Swaps in a minibinder against a Paenibacillus DUF3219 domain-containing protein

Target sequence: MTHSDTPVLIRLGDLEIQATQYEDKLFSPSGNSSEPERKWISFDFVITGGQEYHDVTTLLYHPTVEVQVPDRQLQFQAAVHNYFTSVPRLEKDSDTVDVHLELIETIPSNG

Starting binder: SNYYEEELEYEGLIESKSGDRYLLYMIVRRYKKGTEYVVEIKRFGSEEIEEEYVFTKKEALEFLEFLIKDPNIKEVGKSNFRRLYKIIKALN

Co-folded model of the target and the binder:
Amino acid sequence: MTHSDTPVLIRLGDLEIQATQYEDKLFSPSGNSSEPERKWISFDFVITGGQEYHDVTTLLYHPTVEVQVPDRQLQFQAAVHNYFTSVPRLEKDSDTVDVHLELIETIPSNG
Amino acid sequence: SNYYEEELEYEGLIESKSGDRYLLYMIVRRYKKGTEYVVEIKRFGSEEIEEEYVFTKKEALEFLEFLIKDPNIKEVGKSNFRRLYKIIKALN
């Protein structure tokens, strides 16, 4: 398991994200030792405009997305594993949305 | 009421053990005389609201506790309910 306090560049398809609280590991979602471990990443980022919000939400509804984390030399196909957002506004309208996103490597279909 | 001083919004993924996916959307509206907790549940990928509730703070926390204890919801979704529970509990 790794995590970093400095921003980490993550590419999700064509979308580039500067992420914080970044972690990666190999993950076994079922706990079954016969299943292959999958790459998993977890991170936070901030959406600062309507176009970015549209781009992120559009990407989240795809069945899979290509993940690249150049600083970690990671590249894999993934699906959304977890997703949480909050708007930390107290007084005034803000175009910012805090996002927590987890992505897990997809298992190739039998072919 | 048509007039609120503050609106906070939260969205979290729910996944059932059968693999069905939903989004829980919570809107916290602070008025001069109180706070309203609107909960909407939508199927993942859909704009259509399947369930909608308007709660007091106590009711919202109880609803989140119910979801945390629901055996038909996968643990990953429950982390969002726990996160939201902590956020809501800390609000004035």

Every structure here, and every gain, loss or tie in binding, is a computational estimate rather than a measurement.

Round 1 applies Glu6Tyr and Phe44Gly to the starting binder, the first parent. Glu6, in the first strand, grazes target Arg89, Leu90 and Glu91, while Phe44, in a loop, rests against target Tyr61. Predicted affinity for the double variant stays about the same, and the parent is kept. Tyr6 finds no lasting partner, Gly44 only brushes Tyr61, and binder Arg21 gains a hydrogen bond to the backbone of target Leu60. Neither old side chain looks essential here, though opposing effects could cancel.

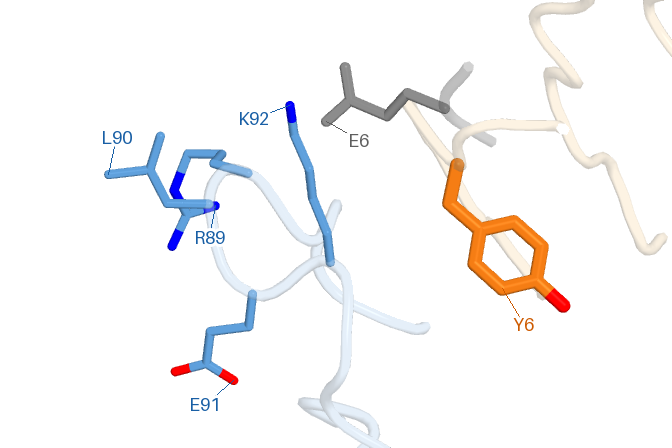
Glu6Tyr beside target Arg89, Leu90, Glu91 and Lys92, with the old side chain in gray, the new one in orange and target residues in blue. These views use one predicted model apiece and draw its polar contacts as dashes; the discussion ignores those that don't recur across predictions.

Round 2 is Leu84Met, in the binder's second helix, where the leucine lies against target Phe84. With this swap, the modelled association seems to hold, and the parent stays. Methionine meets the same ring, and binder Phe44 picks up target Leu60. One flexible hydrophobic side chain apparently serves as well as the other.

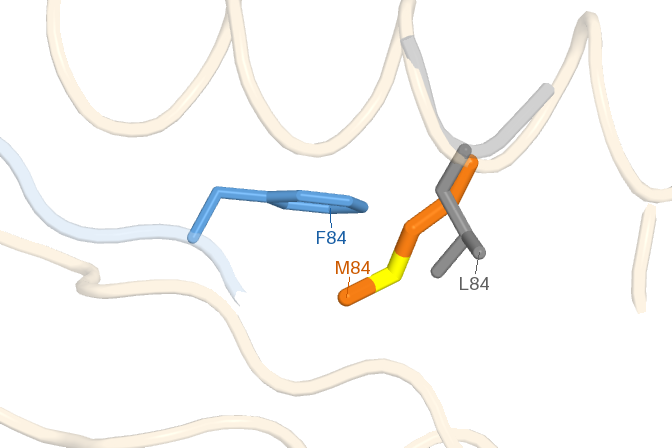
Leu84Met beside target Phe84.

Round 3 tries Glu6Val, at the strand position that skims target Arg89 through Glu91. Here the predicted consequence is that binding worsens, so the swap is dropped. Val6 only grazes Arg89, and binder Tyr10 loses contact with target Ser86. Since the variant carrying Tyr6 was tolerated, loss of the negative charge is an incomplete explanation, and the contacts offer no clear alternative.

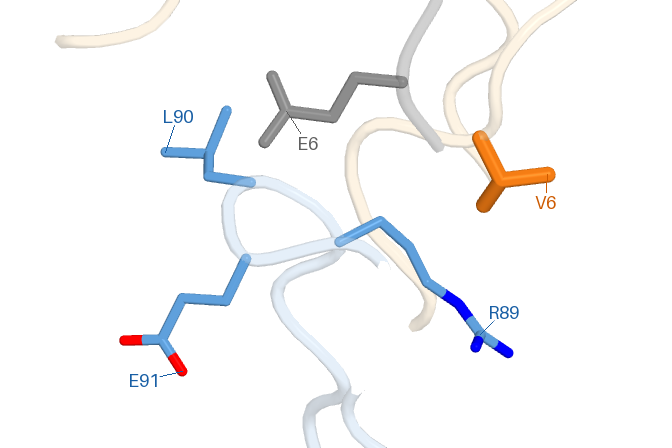
Glu6Val near target Arg89, Leu90 and Glu91.

Round 4 is Arg21Leu, in the binder's second strand. The arginine donates a hydrogen bond to the backbone of target Val80. The computed verdict is a much worse binder, which is set aside. The variant cannot be placed reliably on the target. Leucine is shorter and has no side-chain donor, so the result suggests that this long polar reach helps anchor the binder.

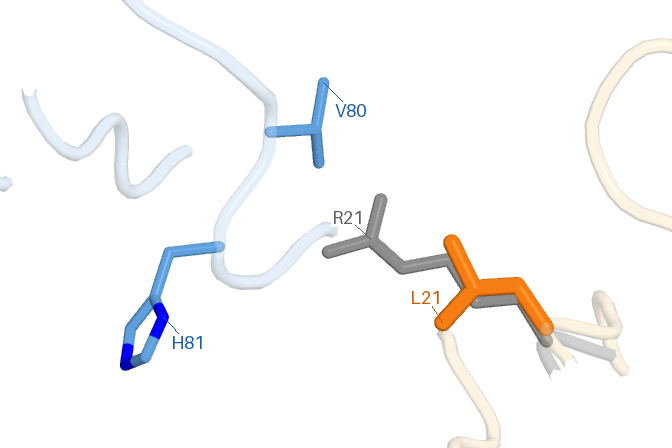
Arg21Leu near target Val80 and His81.

Round 5 combines Glu11Gln with Arg21Leu. Binder Glu11, in the first strand, lies against target Tyr83, hydrogen-bonds to it, and pairs backbone to backbone with target Thr85; Arg21 holds the Val80 backbone. Predicted affinity for this variant goes down sharply, and the parent stands. Again no dependable binding arrangement emerges. Arg21Leu does this alone, so the round says little about glutamine at position 11.

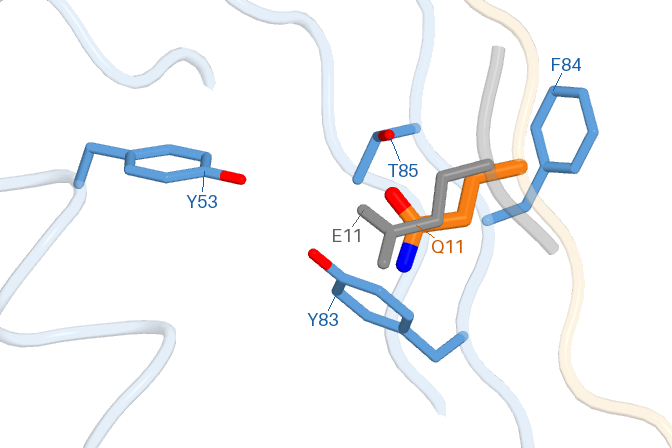
Glu11Gln, with the designs superimposed, near target Tyr53, Tyr83, Phe84 and Thr85.

Round 6 pairs Leu8Arg with Leu84Met. Leu8, in the binder's first strand, makes glancing contact with target Val87, Arg89 and Leu90, and Leu84 sits against target Phe84. With both swaps, the modelled association seems to improve, and this variant becomes the parent. Arg8 hydrogen-bonds to target Ser86 and leans on Pro88, while Met84 keeps the Phe84 contact. Because Leu84Met alone was neutral, the gain probably comes from the arginine, whose length and polar tip offer a bond that leucine cannot.

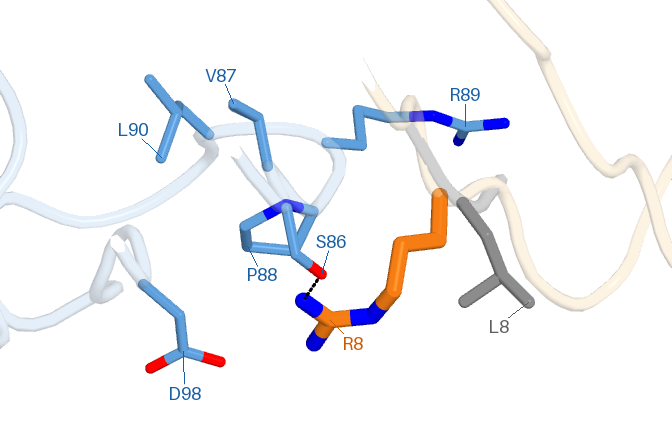
Leu8Arg near target Ser86, Val87, Pro88 and Arg89.

Round 7 is Asn80Leu, in the binder's second helix. The asparagine hydrogen-bonds to target Asn82 and to the backbone of Tyr83, and also touches Phe84. In the prediction for this swap, binding worsens severely, and the parent is retained. No trustworthy complex is found. Leucine is similar in size but cannot replace the amide's hydrogen bonds, which likely fasten the helix to the target strand.

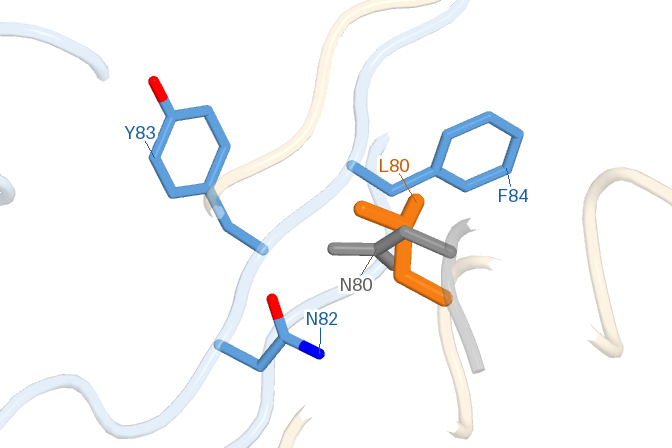
Asn80Leu beside target Asn82, Tyr83 and Phe84.

Round 8 makes Glu11Val. In the current parent, Glu11 hydrogen-bonds to target Tyr83 and Thr85, besides resting on the former and pairing with the backbone of the latter. The estimate marks this as a far weaker binder, and it is discarded. The binder docks differently, leaving Val11 without a consistent target contact. Valine generally suits strands, so the missing reach and hydrogen bonding of glutamate are the likelier cause.

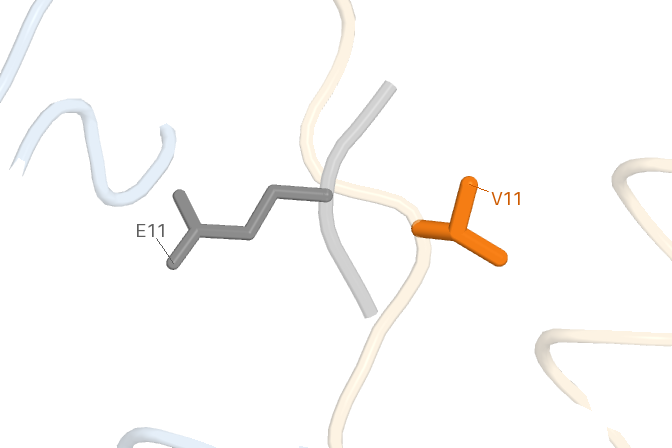
Glu11Val with the designs superimposed and no target residue close enough to draw.

Round 9 brings Tyr4Trp and Asn80Asp. Tyr4, in a loop near the binder's start, touches and hydrogen-bonds to target Arg89, while Asn80 bonds to target Asn82 and the Tyr83 backbone. Predicted affinity for the pair falls steeply, so neither is kept. The variant has no well-defined position on the target. Aspartate keeps asparagine's shape but lacks its side-chain donor, which would fit the Asn80Leu result. Tryptophan also removes the tyrosine hydroxyl, however, and the two effects cannot be separated.

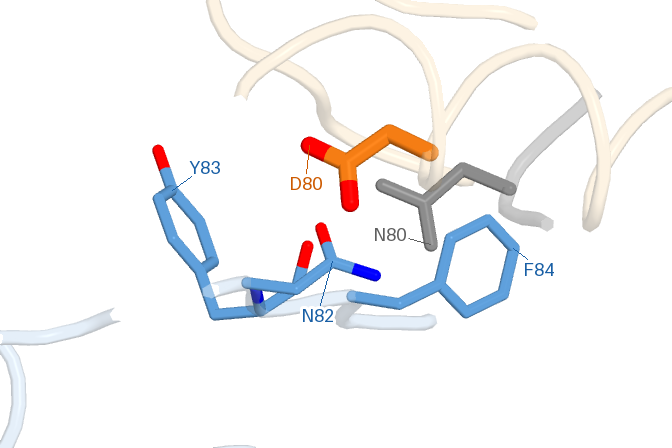
Asn80Asp beside target Asn82, Tyr83 and Phe84.

Round 10 is Arg83Glu, in the binder's second helix, where the arginine lies along target Phe84. With the charge reversed, the modelled association seems to deteriorate, and the parent remains. Glu83 still touches Phe84, but binder Arg8 loses target Pro88. Target Asp44 and Glu102 lie near position 83, so repulsion between acidic groups is a plausible cause.

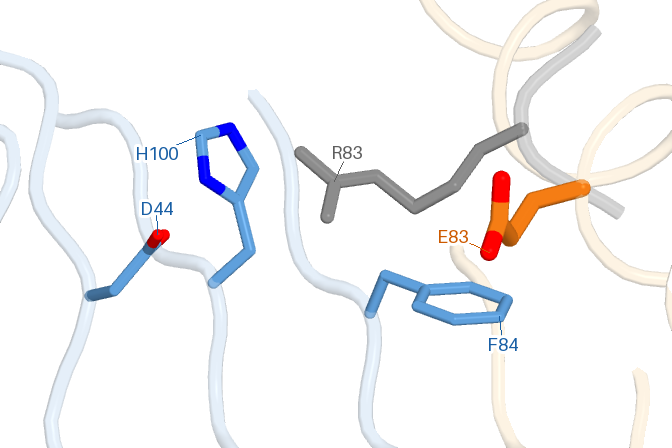
Arg83Glu near target Asp44, Phe84 and His100.

Round 11 joins Glu9Arg and Leu23Lys. Glu9, in the binder's first strand, pairs with target Val87 through the backbone, and Leu23, in the second strand, rests on target Tyr83. For these swaps the computed result is that binding improves, making this variant the parent. Arg9 keeps the backbone bond and adds contact against Val87. Lys23 hydrogen-bonds to target Tyr61, and binder Phe44 now reaches Tyr83. Long side chains with nonpolar stems and polar ends may suit both sites, but neither swap can be credited alone.

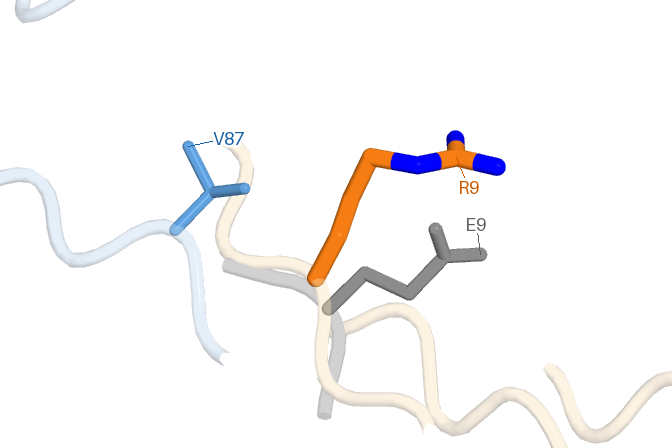
Glu9Arg beside target Val87.

Round 12 tests Glu11Asn and Phe44Ile. Binder Glu11 engages target Tyr83 and Thr85, and Phe44 now contacts both target Tyr61 and Tyr83. The variant is predicted to be a far poorer binder and is not carried forward. Its placement on the target is unresolved. Asparagine is shorter than glutamate and uncharged, and isoleucine offers the tyrosines no aromatic face. Glu11Val makes position 11 the natural suspect, though either swap could contribute.

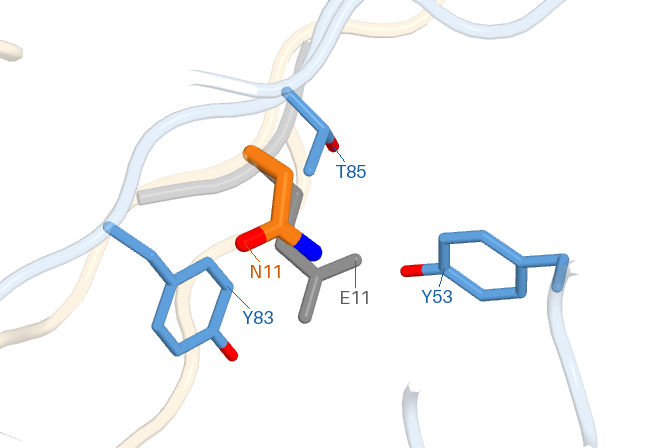
Glu11Asn, with the designs superimposed, near target Tyr53, Tyr83 and Thr85.

Round 13 is Arg83Lys, again at the binder helix position that lies along target Phe84. Predicted affinity for this variant is roughly unchanged, and the parent keeps its arginine. Lysine preserves the Phe84 contact. Since glutamate also touched the ring yet fared worse, positive charge on a long side chain seems to matter more than arginine's particular head group.

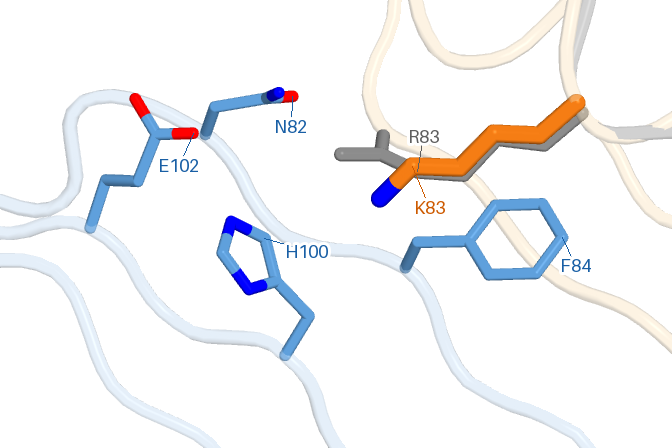
Arg83Lys near target Asn82, Phe84, His100 and Glu102.

Round 14 makes Tyr10His and Glu11Asp, neighbours in the binder's first strand. Tyr10 lies against target Phe84 and Ser86, and Glu11 against Tyr83 and Thr85. With these swaps, the modelled association seems to deteriorate badly, so the parent is unchanged. The binder shifts, His10 has no persistent contact, and Asp11 only skims its former partners. Binder Phe44 also loses target Tyr83, and binder Val76 loses target His81. Aspartate may be too short despite keeping the charge, but the smaller, more polar ring at position 10 could equally be responsible.

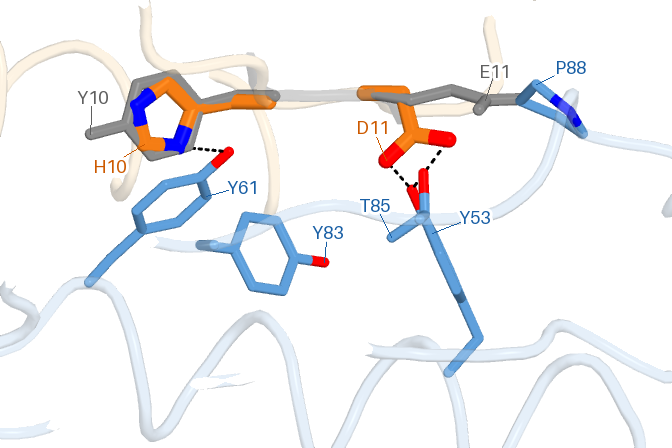
Glu11Asp and Tyr10His, with the designs superimposed, near target Tyr53, Tyr61, Tyr83, Thr85 and Pro88.

Round 15 is Gly12Met, in the binder's first strand, where glycine makes only slight contact with target Tyr83 and Phe84. The predicted effect of this swap is that binding improves, and the variant takes over as parent. Met12 settles against Phe84, while binder Val76 gives up its packing with target Asn82. Methionine probably fills vacant space beside the ring, and replacing glycine may also steady the strand.

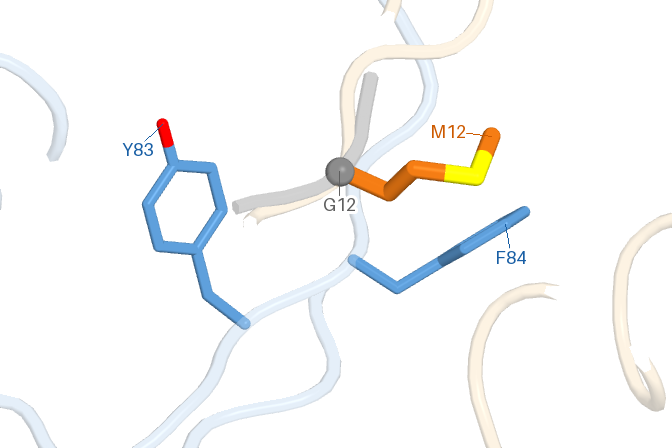
Gly12Met beside target Tyr83 and Phe84.

Round 16 combines Glu7Asp and Phe44Lys. Glu7, in the binder's first strand, brushes target Arg89, and Phe44 rests on target Tyr61 and Tyr83. The computed assessment is a weaker binder, and the parent stays. Asp7 grazes target Pro88 and Arg89, and Lys44 only skims target Leu60. Binder Arg8 regains contacts with target Ser86 and Pro88, which had lapsed in the parent, while binder Arg9 loses its packing against target Val87. Losing the aromatic ring may matter more than in round 1, when it did not yet reach Tyr83, but Glu7Asp could share the blame.

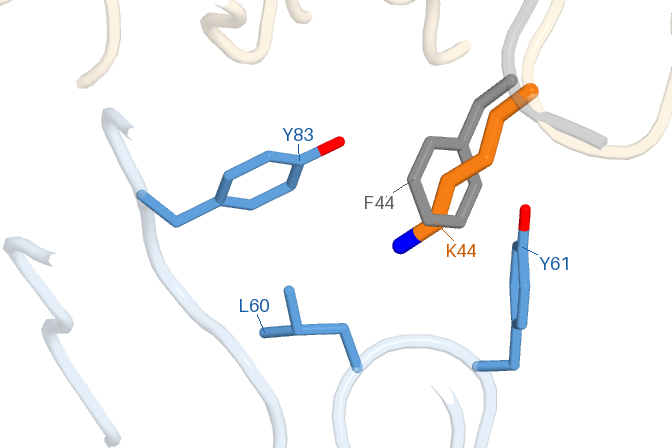
Phe44Lys near target Leu60, Tyr61 and Tyr83.

The best design overall comes from round 15 and carries Leu8Arg, Glu9Arg, Gly12Met, Leu23Lys and Leu84Met. It is predicted to bind far better than the starting design, with a confidently modelled interface.

Final binder: SNYYEEERRYEMLIESKSGDRYKLYMIVRRYKKGTEYVVEIKRFGSEEIEEEYVFTKKEALEFLEFLIKDPNIKEVGKSNFRRMYKIIKALN

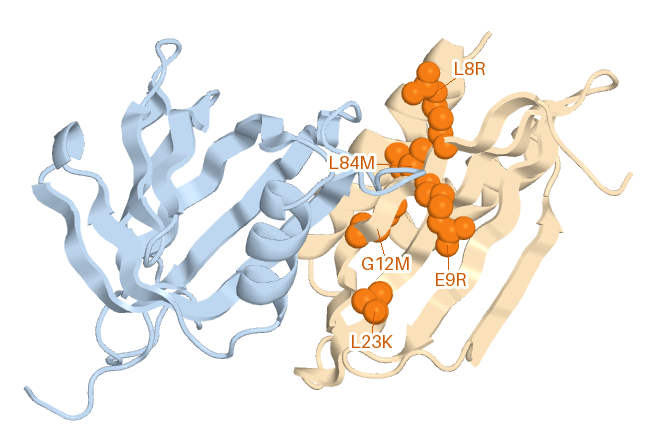
The final complex, with the target in pale blue, the binder in pale orange and side chains that differ from the start as orange spheres.

The predictions favor a binder whose first strand pairs, through the backbones of residues 9, 11 and 13, with target Val87, Thr85 and Tyr83. Target Phe84 is best surrounded by hydrophobic surface, supplied by binder Tyr10, Met12, Ile87 and either leucine or methionine at 84. Binder position 83 favors arginine or lysine over glutamate, and in the final model its arginine also hydrogen-bonds to target His100. Binder Lys23 and Phe44 lie against target Tyr61, with the phenylalanine also reaching Tyr83. Arginines at binder positions 8 and 9 accompany predicted gains, though Arg8's contacts come and go and Arg9 is never tested alone.

Above all, the predictions favor keeping the binder's polar anchors: Glu11 for target Tyr61 and Tyr83, Arg21 for the target Val80 backbone, and Asn80 for target Asn82 and the Tyr83 backbone. The clearest thing to avoid is a hydrophobic replacement at any of these positions, and even close polar substitutes at 11 and 80, tried only alongside other swaps, have no support here.